Scientist: The target is a bacterial thioredoxin peroxidase, with the sequence MPFTFKKKLKVGSKAPDFALPSHLGGKIRLSDFKGKKNVLLAFYPMDWTTICTNQIPSYEQELQRFERFNTQVLSISVDSVPCHQNWQKTLGGITYPMLADNSPHGEVSRRYGVLTESDYSDRVVFIIDKEGIIRFIDQIGVKNIPDNSHIFEQLAIINRQ

The starting minibinder is QSLSKRLKKVFKENKEILKNSPMPVLKEIFKAKREKVKEKLEEEDGDDDDEEEKLFFKIIYSMNKVMEDQLEQGAPRKDLIKYFEILIKLN

Structure prediction before any mutation:
């Protein structure tokens, strides 16, 4: 690759900022949450697939718990806004922002080091604190089922600080 | 059949439709598939519903709608075929 953004993010890194369109309309900018909320940033490969069909509604089912930890959920894939809009209807409605990383294709996924060679995002979850610092990275992998208990364990640690 | 196996079968069928059908009729093929699935959803709308079965048909309905819209917007056949190749492998 003659050009690459292959710097791996680690716990303690500043989360790269972005602004992406949401299936709810408008754009969501990560830095708008600084000083206000923690962010759960969940990258996943593509809409329609079985693991994603379980993963994405699981965050909706836990939204009250995320709110109790003062945490905004954001999901990201390379699918378009219309694709997110149609798919989330089949899931019973998703009220947290599903972000479209498709223009330019996979740019935010690349900056986070999670864009695969097949031009979709790996399944990776980040927790970003109110200062914009990455506190947790769960490298779940495209074929693996997420375990949300790890997320809440980490939010509890962050909340005690 | 599990949801995963059923979805994979649909992804394979859609790939084959895209590979084997004339470009001018593709939109109407996906529209007809969506309308057939809509009839199934209306038949299943009662108190004997299987939640996984409902989910499967809702997914297929919405996917066919996205395909119709992509074809109307002039998405290249090659890109749509690759899209389903990726979905087959992921699923």

Every structure and every effect on binding here is a computed prediction, not a measurement.

The first round makes Y83F and L87E. Both original residues rest on the target's Met46, and Tyr83 also hydrogen-bonds to its Trp48. Any binding benefit?

Colleague: None. The pair is a large predicted liability, with no reliable bound structure. Burying a charge beside methionine could be costly, as could losing the hydroxyl.

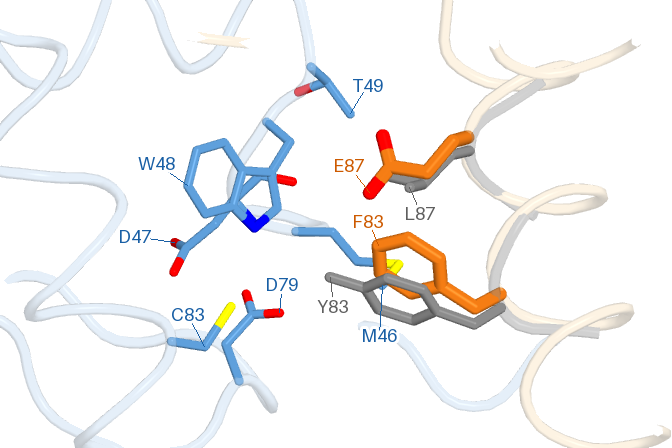
L87E and Y83F near target Met46 and Trp48, with old side chains gray, new ones orange and target residues blue. The close-ups each come from a single predicted structure, whose polar contacts are dashed; the text goes by what most predictions agree on, which may be fewer bonds.

Scientist: Binder Ile59 touches the target's Trp48 and Thr90, and Met63 touches Trp48. Would I59Y with M63W bind any differently from the parent?

Colleague: Essentially no differently, as modelled. Trp63 stays on Trp48, and Tyr59 adds hydrogen bonds to target Thr53 and Trp87. Binder Ser62 and Tyr83 lose theirs, which may cancel the gain.

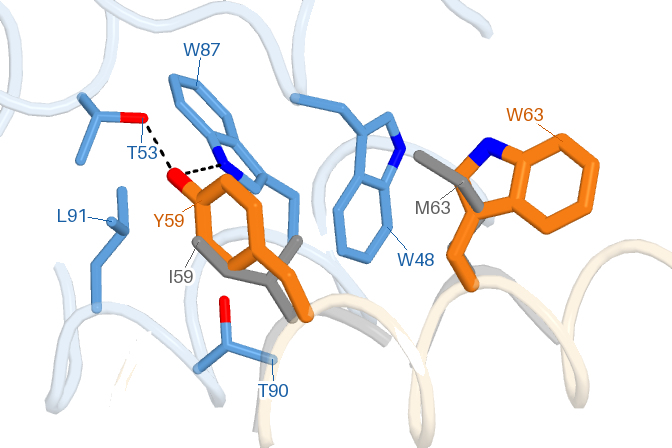
I59Y and M63W with target Trp48, Thr53, Trp87, Thr90 and Leu91.

Scientist: Binder Phe11 meets target Trp48, while Leu90 sits against the target's Pro45, Met46, Thr49 and Tyr120. Say what F11Q with L90M does to the interaction.

Colleague: It is predicted to loosen it greatly, and no dependable placement emerges. Glutamine removes an aromatic partner for Trp48, and flexible methionine may fit less snugly than leucine. Either could be responsible.

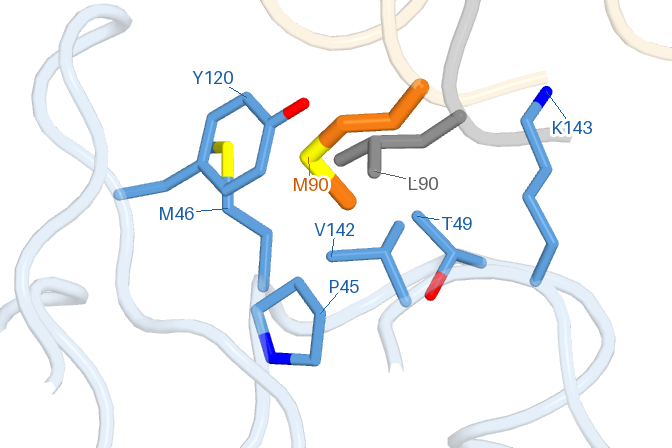
L90M among target Pro45, Met46, Thr49 and Tyr120.

Scientist: Binder Met63 lies on target Trp48, and Lys65 just grazes target Asn86. Briefly: M63S with K65R, and binding?

Colleague: They severely impair predicted binding, leaving the complex uncertain. Small, polar serine probably leaves the tryptophan uncovered, though the arginine could contribute.

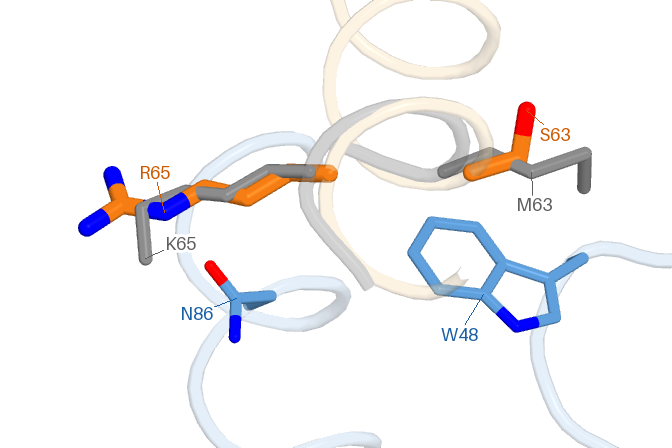
M63S and K65R, laid onto the earlier design's pose, beside target Trp48 and Asn86.

Scientist: Binder Lys58 leans on target Thr90. Does K58L make a better or a worse binder?

Colleague: Neither; predicted binding stays comparable. Leucine touches the same threonine, so the charge seems dispensable.

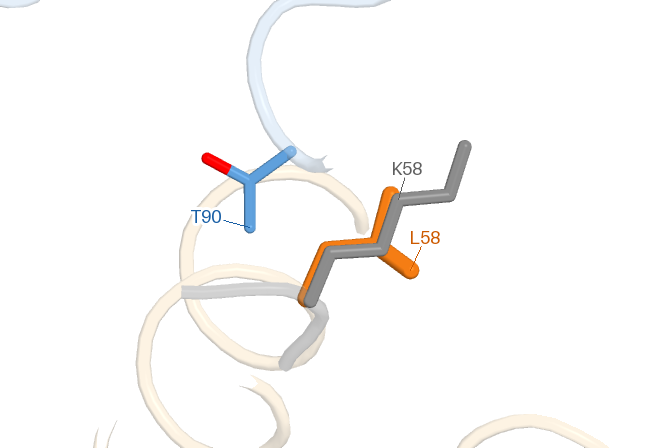
K58L beside target Thr90.

Scientist: Ser4, in the binder's first helix, contacts target Thr50. Any benefit from S4T?

Colleague: No predicted benefit, no harm. Thr4 hydrogen-bonds to Thr50, but remains a small polar residue with little extra reach.

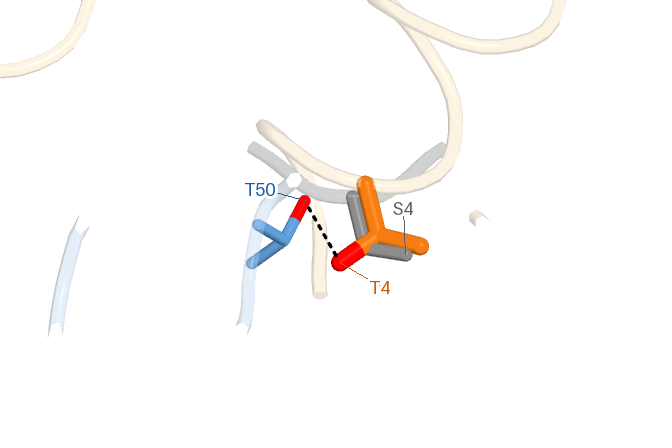
S4T beside target Thr50.

Scientist: Binder Ser62 touches target Trp48 and Asn86, hydrogen-bonding to the latter's backbone, and Leu90 occupies the patch by target Met46 and Tyr120. Would S62W with L90Y change binding?

Colleague: Yes, it is expected to be weaker, and the binder has no convincing placement. One or both rings may be too bulky. The starting design remains the parent.

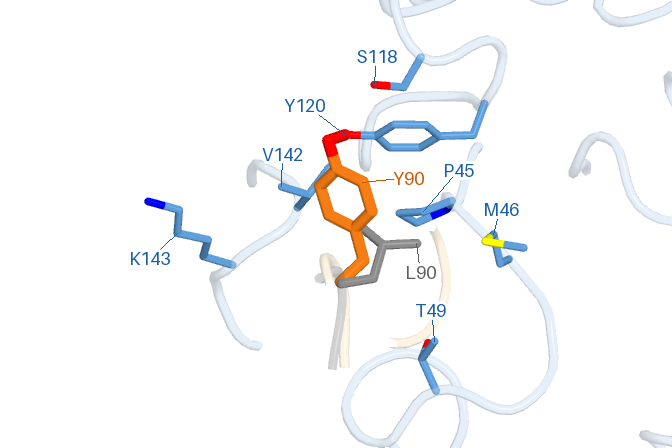
L90Y near target Pro45, Met46, Thr49 and Tyr120.

Scientist: Binder Ser21 is in a loop with no lasting target contact, and Met63 lies on target Trp48. What do S21N and M63F do to the interaction?

Colleague: They tighten it in the prediction, so this becomes the parent. Asn21 stays off the interface, while Phe63 meets Trp48. Binder Lys82 gains a salt bridge to target Asp119, though two hydrogen bonds to the target's backbone disappear. Ring-on-ring packing is the likeliest cause, but the mutations aren't separated.

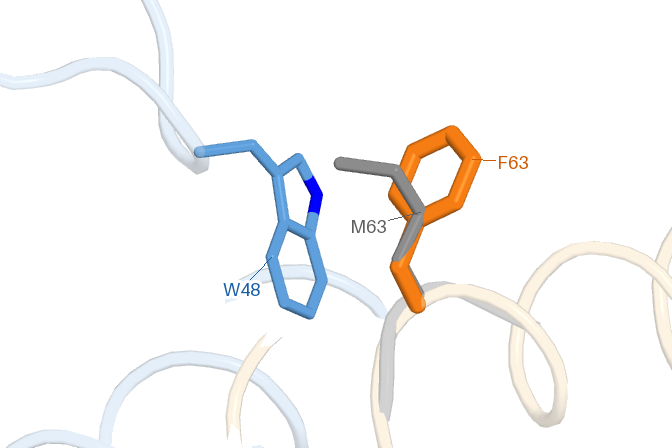
M63F beside target Trp48.

Scientist: Binder Leu90 lies against target Met46 and Tyr120. The terminal Asn91 touches target Thr49 and hydrogen-bonds to Thr50's side chain and backbone. L90D with N91L, and binding?

Colleague: Badly impaired, by prediction, with no trustworthy complex. The pair puts a charge on a hydrophobic patch and removes a hydrogen-bonding amide, so both plausibly hurt.

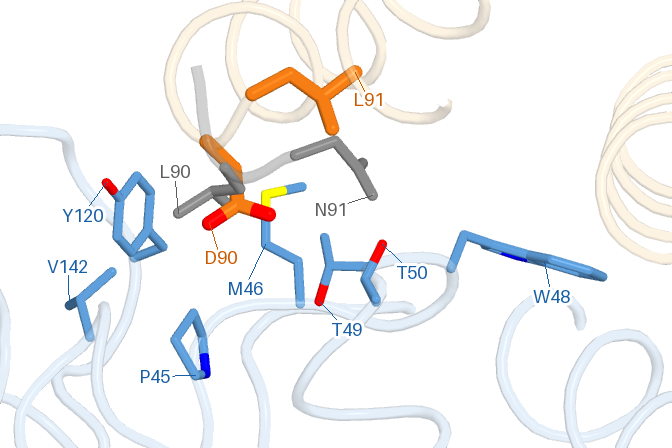
L90D and N91L near target Met46, Thr49, Thr50 and Tyr120.

Scientist: Binder Leu3 brushes target Thr50 and Thr53, and binder Lys89 hydrogen-bonds to target Ser118. Better or worse with L3F and K89R?

Colleague: Neither; the modelled binding is comparable. Phe3 settles on Thr50, while Arg89 keeps the Ser118 bond and adds a backbone bond to target Lys143. These peripheral contacts apparently matter little.

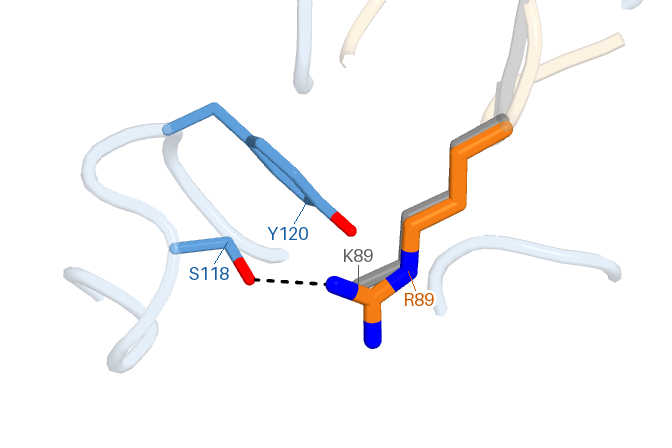
K89R beside target Ser118 and Tyr120.

Scientist: Binder Ser4 touches target Thr50 and bonds to it through the backbone, while Asp69 has no stable contact. Any benefit from S4Y with D69E?

Colleague: Yes, a large predicted benefit, and both carry forward. Tyr4 spans target Thr49, Thr50 and Thr53, hydrogen-bonding to the last. Glu69 only skims target Pro82 and Asn86. Tyrosine's wider coverage may explain the gain, but it isn't isolated, and other contacts shift, including loss of binder Tyr83's bond to Trp48.

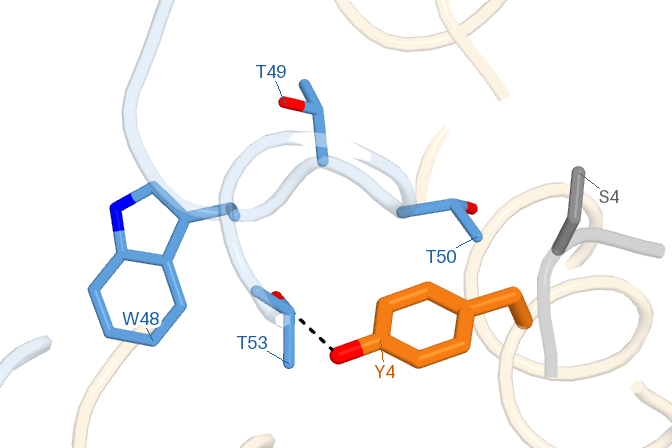
S4Y with target Trp48, Thr49, Thr50 and Thr53.

Scientist: Binder Tyr4 now covers those three threonines, and Ile59 touches target Trp48 and Thr90. Would Y4T with I59F bind differently?

Colleague: Yes, more weakly, as computed. Thr4 keeps only a hydrogen bond to Thr50, Phe59 retains isoleucine's partners, and binder Asn91 loses a bond to Trp48's backbone. Reduced coverage could be the cause, but so could the added bulk at 59.

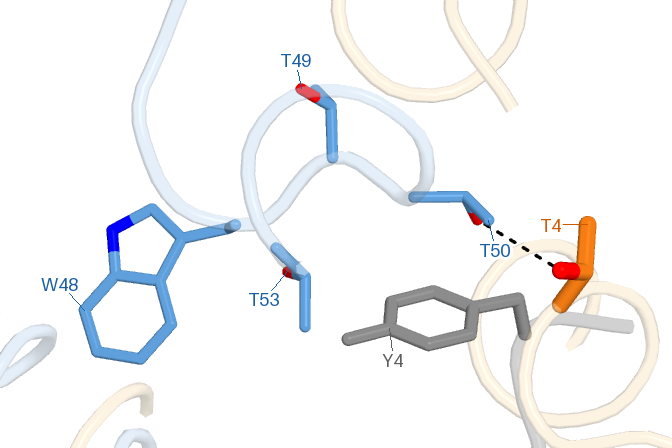
Y4T with target Trp48, Thr49, Thr50 and Thr53.

Scientist: Binder Ile86 rests on target Met46 and Tyr120, and Asn91 hydrogen-bonds to target Trp48 and Thr50. Say what I86L with N91D does.

Colleague: It sharply loosens the predicted interaction. Leu86 trades Tyr120 for target Asp119, Asp91 merely brushes target Lys143, and binder Tyr4 leaves Thr50 and Thr53. Aspartate's side chain cannot donate hydrogen bonds, which may unseat this end, though leucine could share the blame.

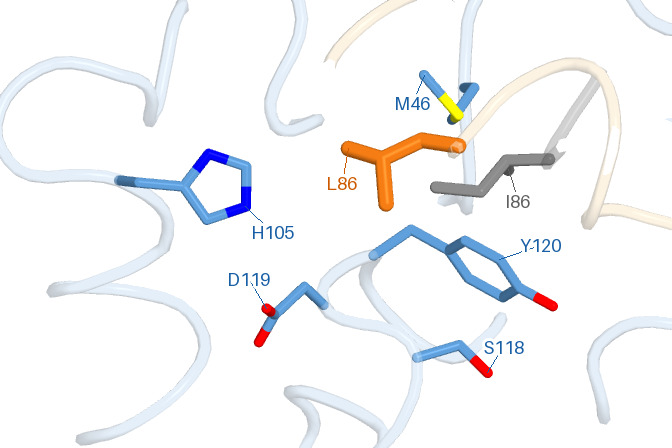
I86L near target Met46, Asp119 and Tyr120.

Scientist: Binder Phe63 sits against target Trp48. Briefly: F63L and binding?

Colleague: It greatly impairs predicted binding. Leu63 still touches Trp48, and binder Tyr4, Tyr83 and Leu87 gain contacts there, so the contacts alone don't explain it. As a lone mutation, it suggests that the flat ring fits in a way branched leucine cannot.

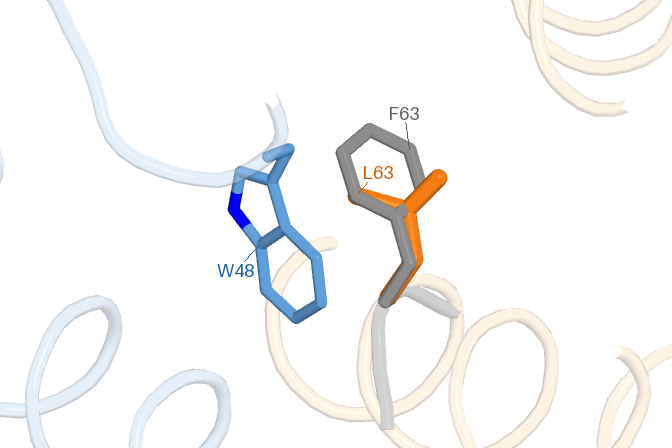
F63L beside target Trp48.

Scientist: Binder Lys82 pairs with target Asp119, and Leu90 touches target Met46, Thr49 and Tyr120. Do K82E and L90F make a better or a worse binder?

Colleague: A much worse one, by prediction. Glu82 loses the salt bridge, and Phe90 gives up Met46 for target Val142. Charge repulsion and a poorly fitting ring are both plausible.

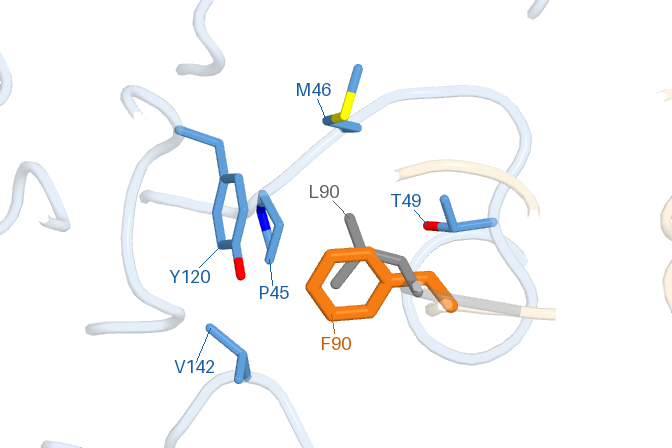
L90F near target Met46, Thr49, Tyr120 and Val142.

Scientist: Binder Ser62 contacts target Trp48 and Asn86. Any benefit from S62Y?

Colleague: Yes, a predicted benefit, and this is the new parent. Tyr62 lies along the target's helix at Asn86, Lys89 and Thr90, probably covering surface that serine cannot reach. The earlier loss with tryptophan here may reflect its greater size or the accompanying L90Y.

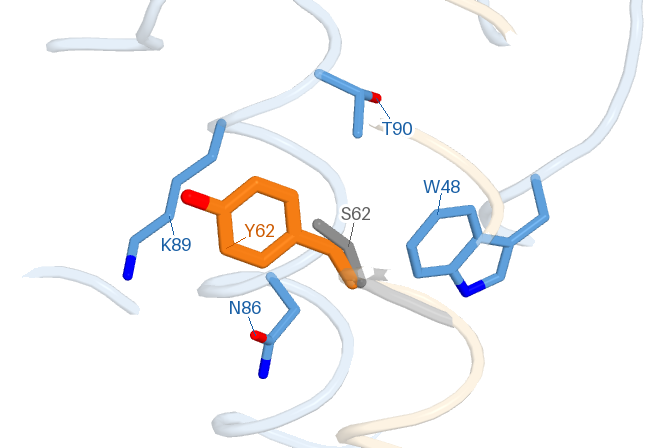
S62Y with target Trp48, Asn86, Lys89 and Thr90.

Scientist: Binder Tyr4 touches target Thr50 and Thr53, and Ile86 touches target Met46 and Tyr120. Would Y4A with I86H bind any differently?

Colleague: Essentially no differently, in the prediction. Ala4 touches only Thr50. His86 keeps both partners and hydrogen-bonds to target Ser118's backbone. That may compensate, or Tyr4 may matter less than it seemed.

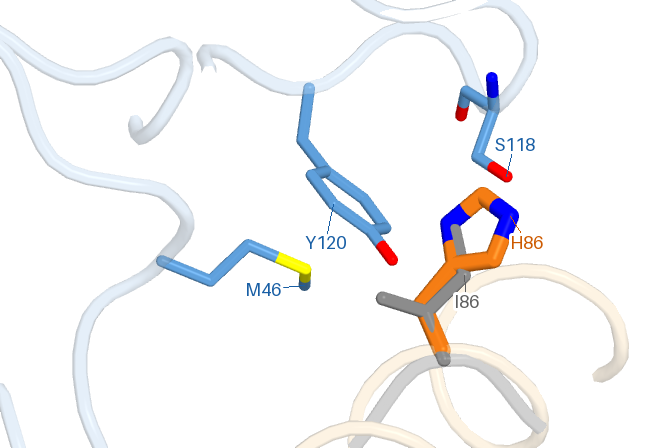
I86H with target Met46, Ser118 and Tyr120.

Scientist: The parent still has Tyr4 on those threonines, and Asn91 bonded to target Trp48 and Thr50. What does Y4A with N91Q do to the interaction?

Colleague: Nothing notable; it is predicted to hold. Ala4 again touches Thr50, and Gln91 preserves the hydrogen bonds, presumably because it keeps the amide. Tyr4 looks dispensable in this parent.

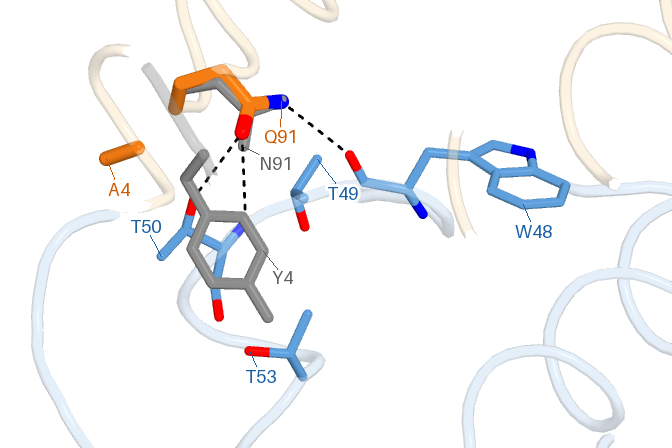
N91Q and Y4A with target Trp48, Thr49, Thr50 and Thr53.

Scientist: Which design comes out best overall?

Colleague: The one carrying S4Y, S21N, S62Y, M63F and D69E. Its interface is confidently modelled, and it is predicted to bind far better than the start. Its sequence is QSLYKRLKKVFKENKEILKNNPMPVLKEIFKAKREKVKEKLEEEDGDDDDEEEKLFFKIIYYFNKVMEEQLEQGAPRKDLIKYFEILIKLN

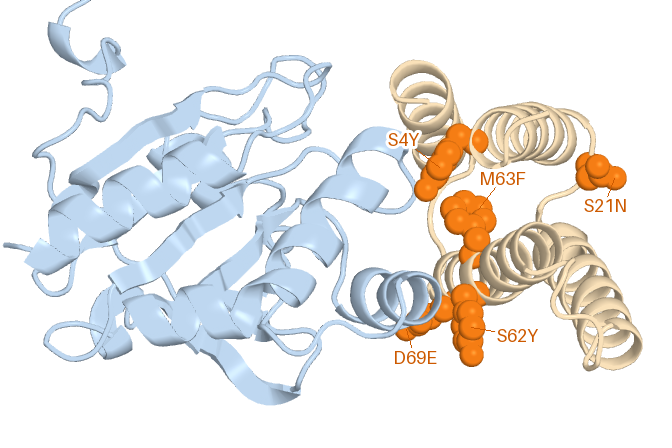
The final complex, with the target pale blue, the binder pale orange and side chains that differ from the start as orange spheres.

Scientist: What does this target want from a binder?

Colleague: The predictions favor phenylalanine at binder position 63 against target Trp48, and tyrosine at 62 along the target's helix from Asn86 to Thr90. Single mutations support both.

They also favor hydrophobic cover for target Met46 from binder Tyr83, Ile86, Leu87 and Leu90, although histidine is tolerated at 86. An amide at binder 91 suits the target's Trp48 backbone and Thr50, and Lys82 complements target Asp119. Tyr4 arrives with a large predicted gain, yet alanine later serves comparably. Binder positions 3, 58 and 89 appear flexible.

The predictions argue against leucine or serine at 63, acids at 82, 87, 90 or 91, and replacing Leu90. Apart from F63L, those warnings come from paired mutations, so individual blame is uncertain. Extra contacts alone don't secure stronger predicted binding; shape and chemistry seem to count for more.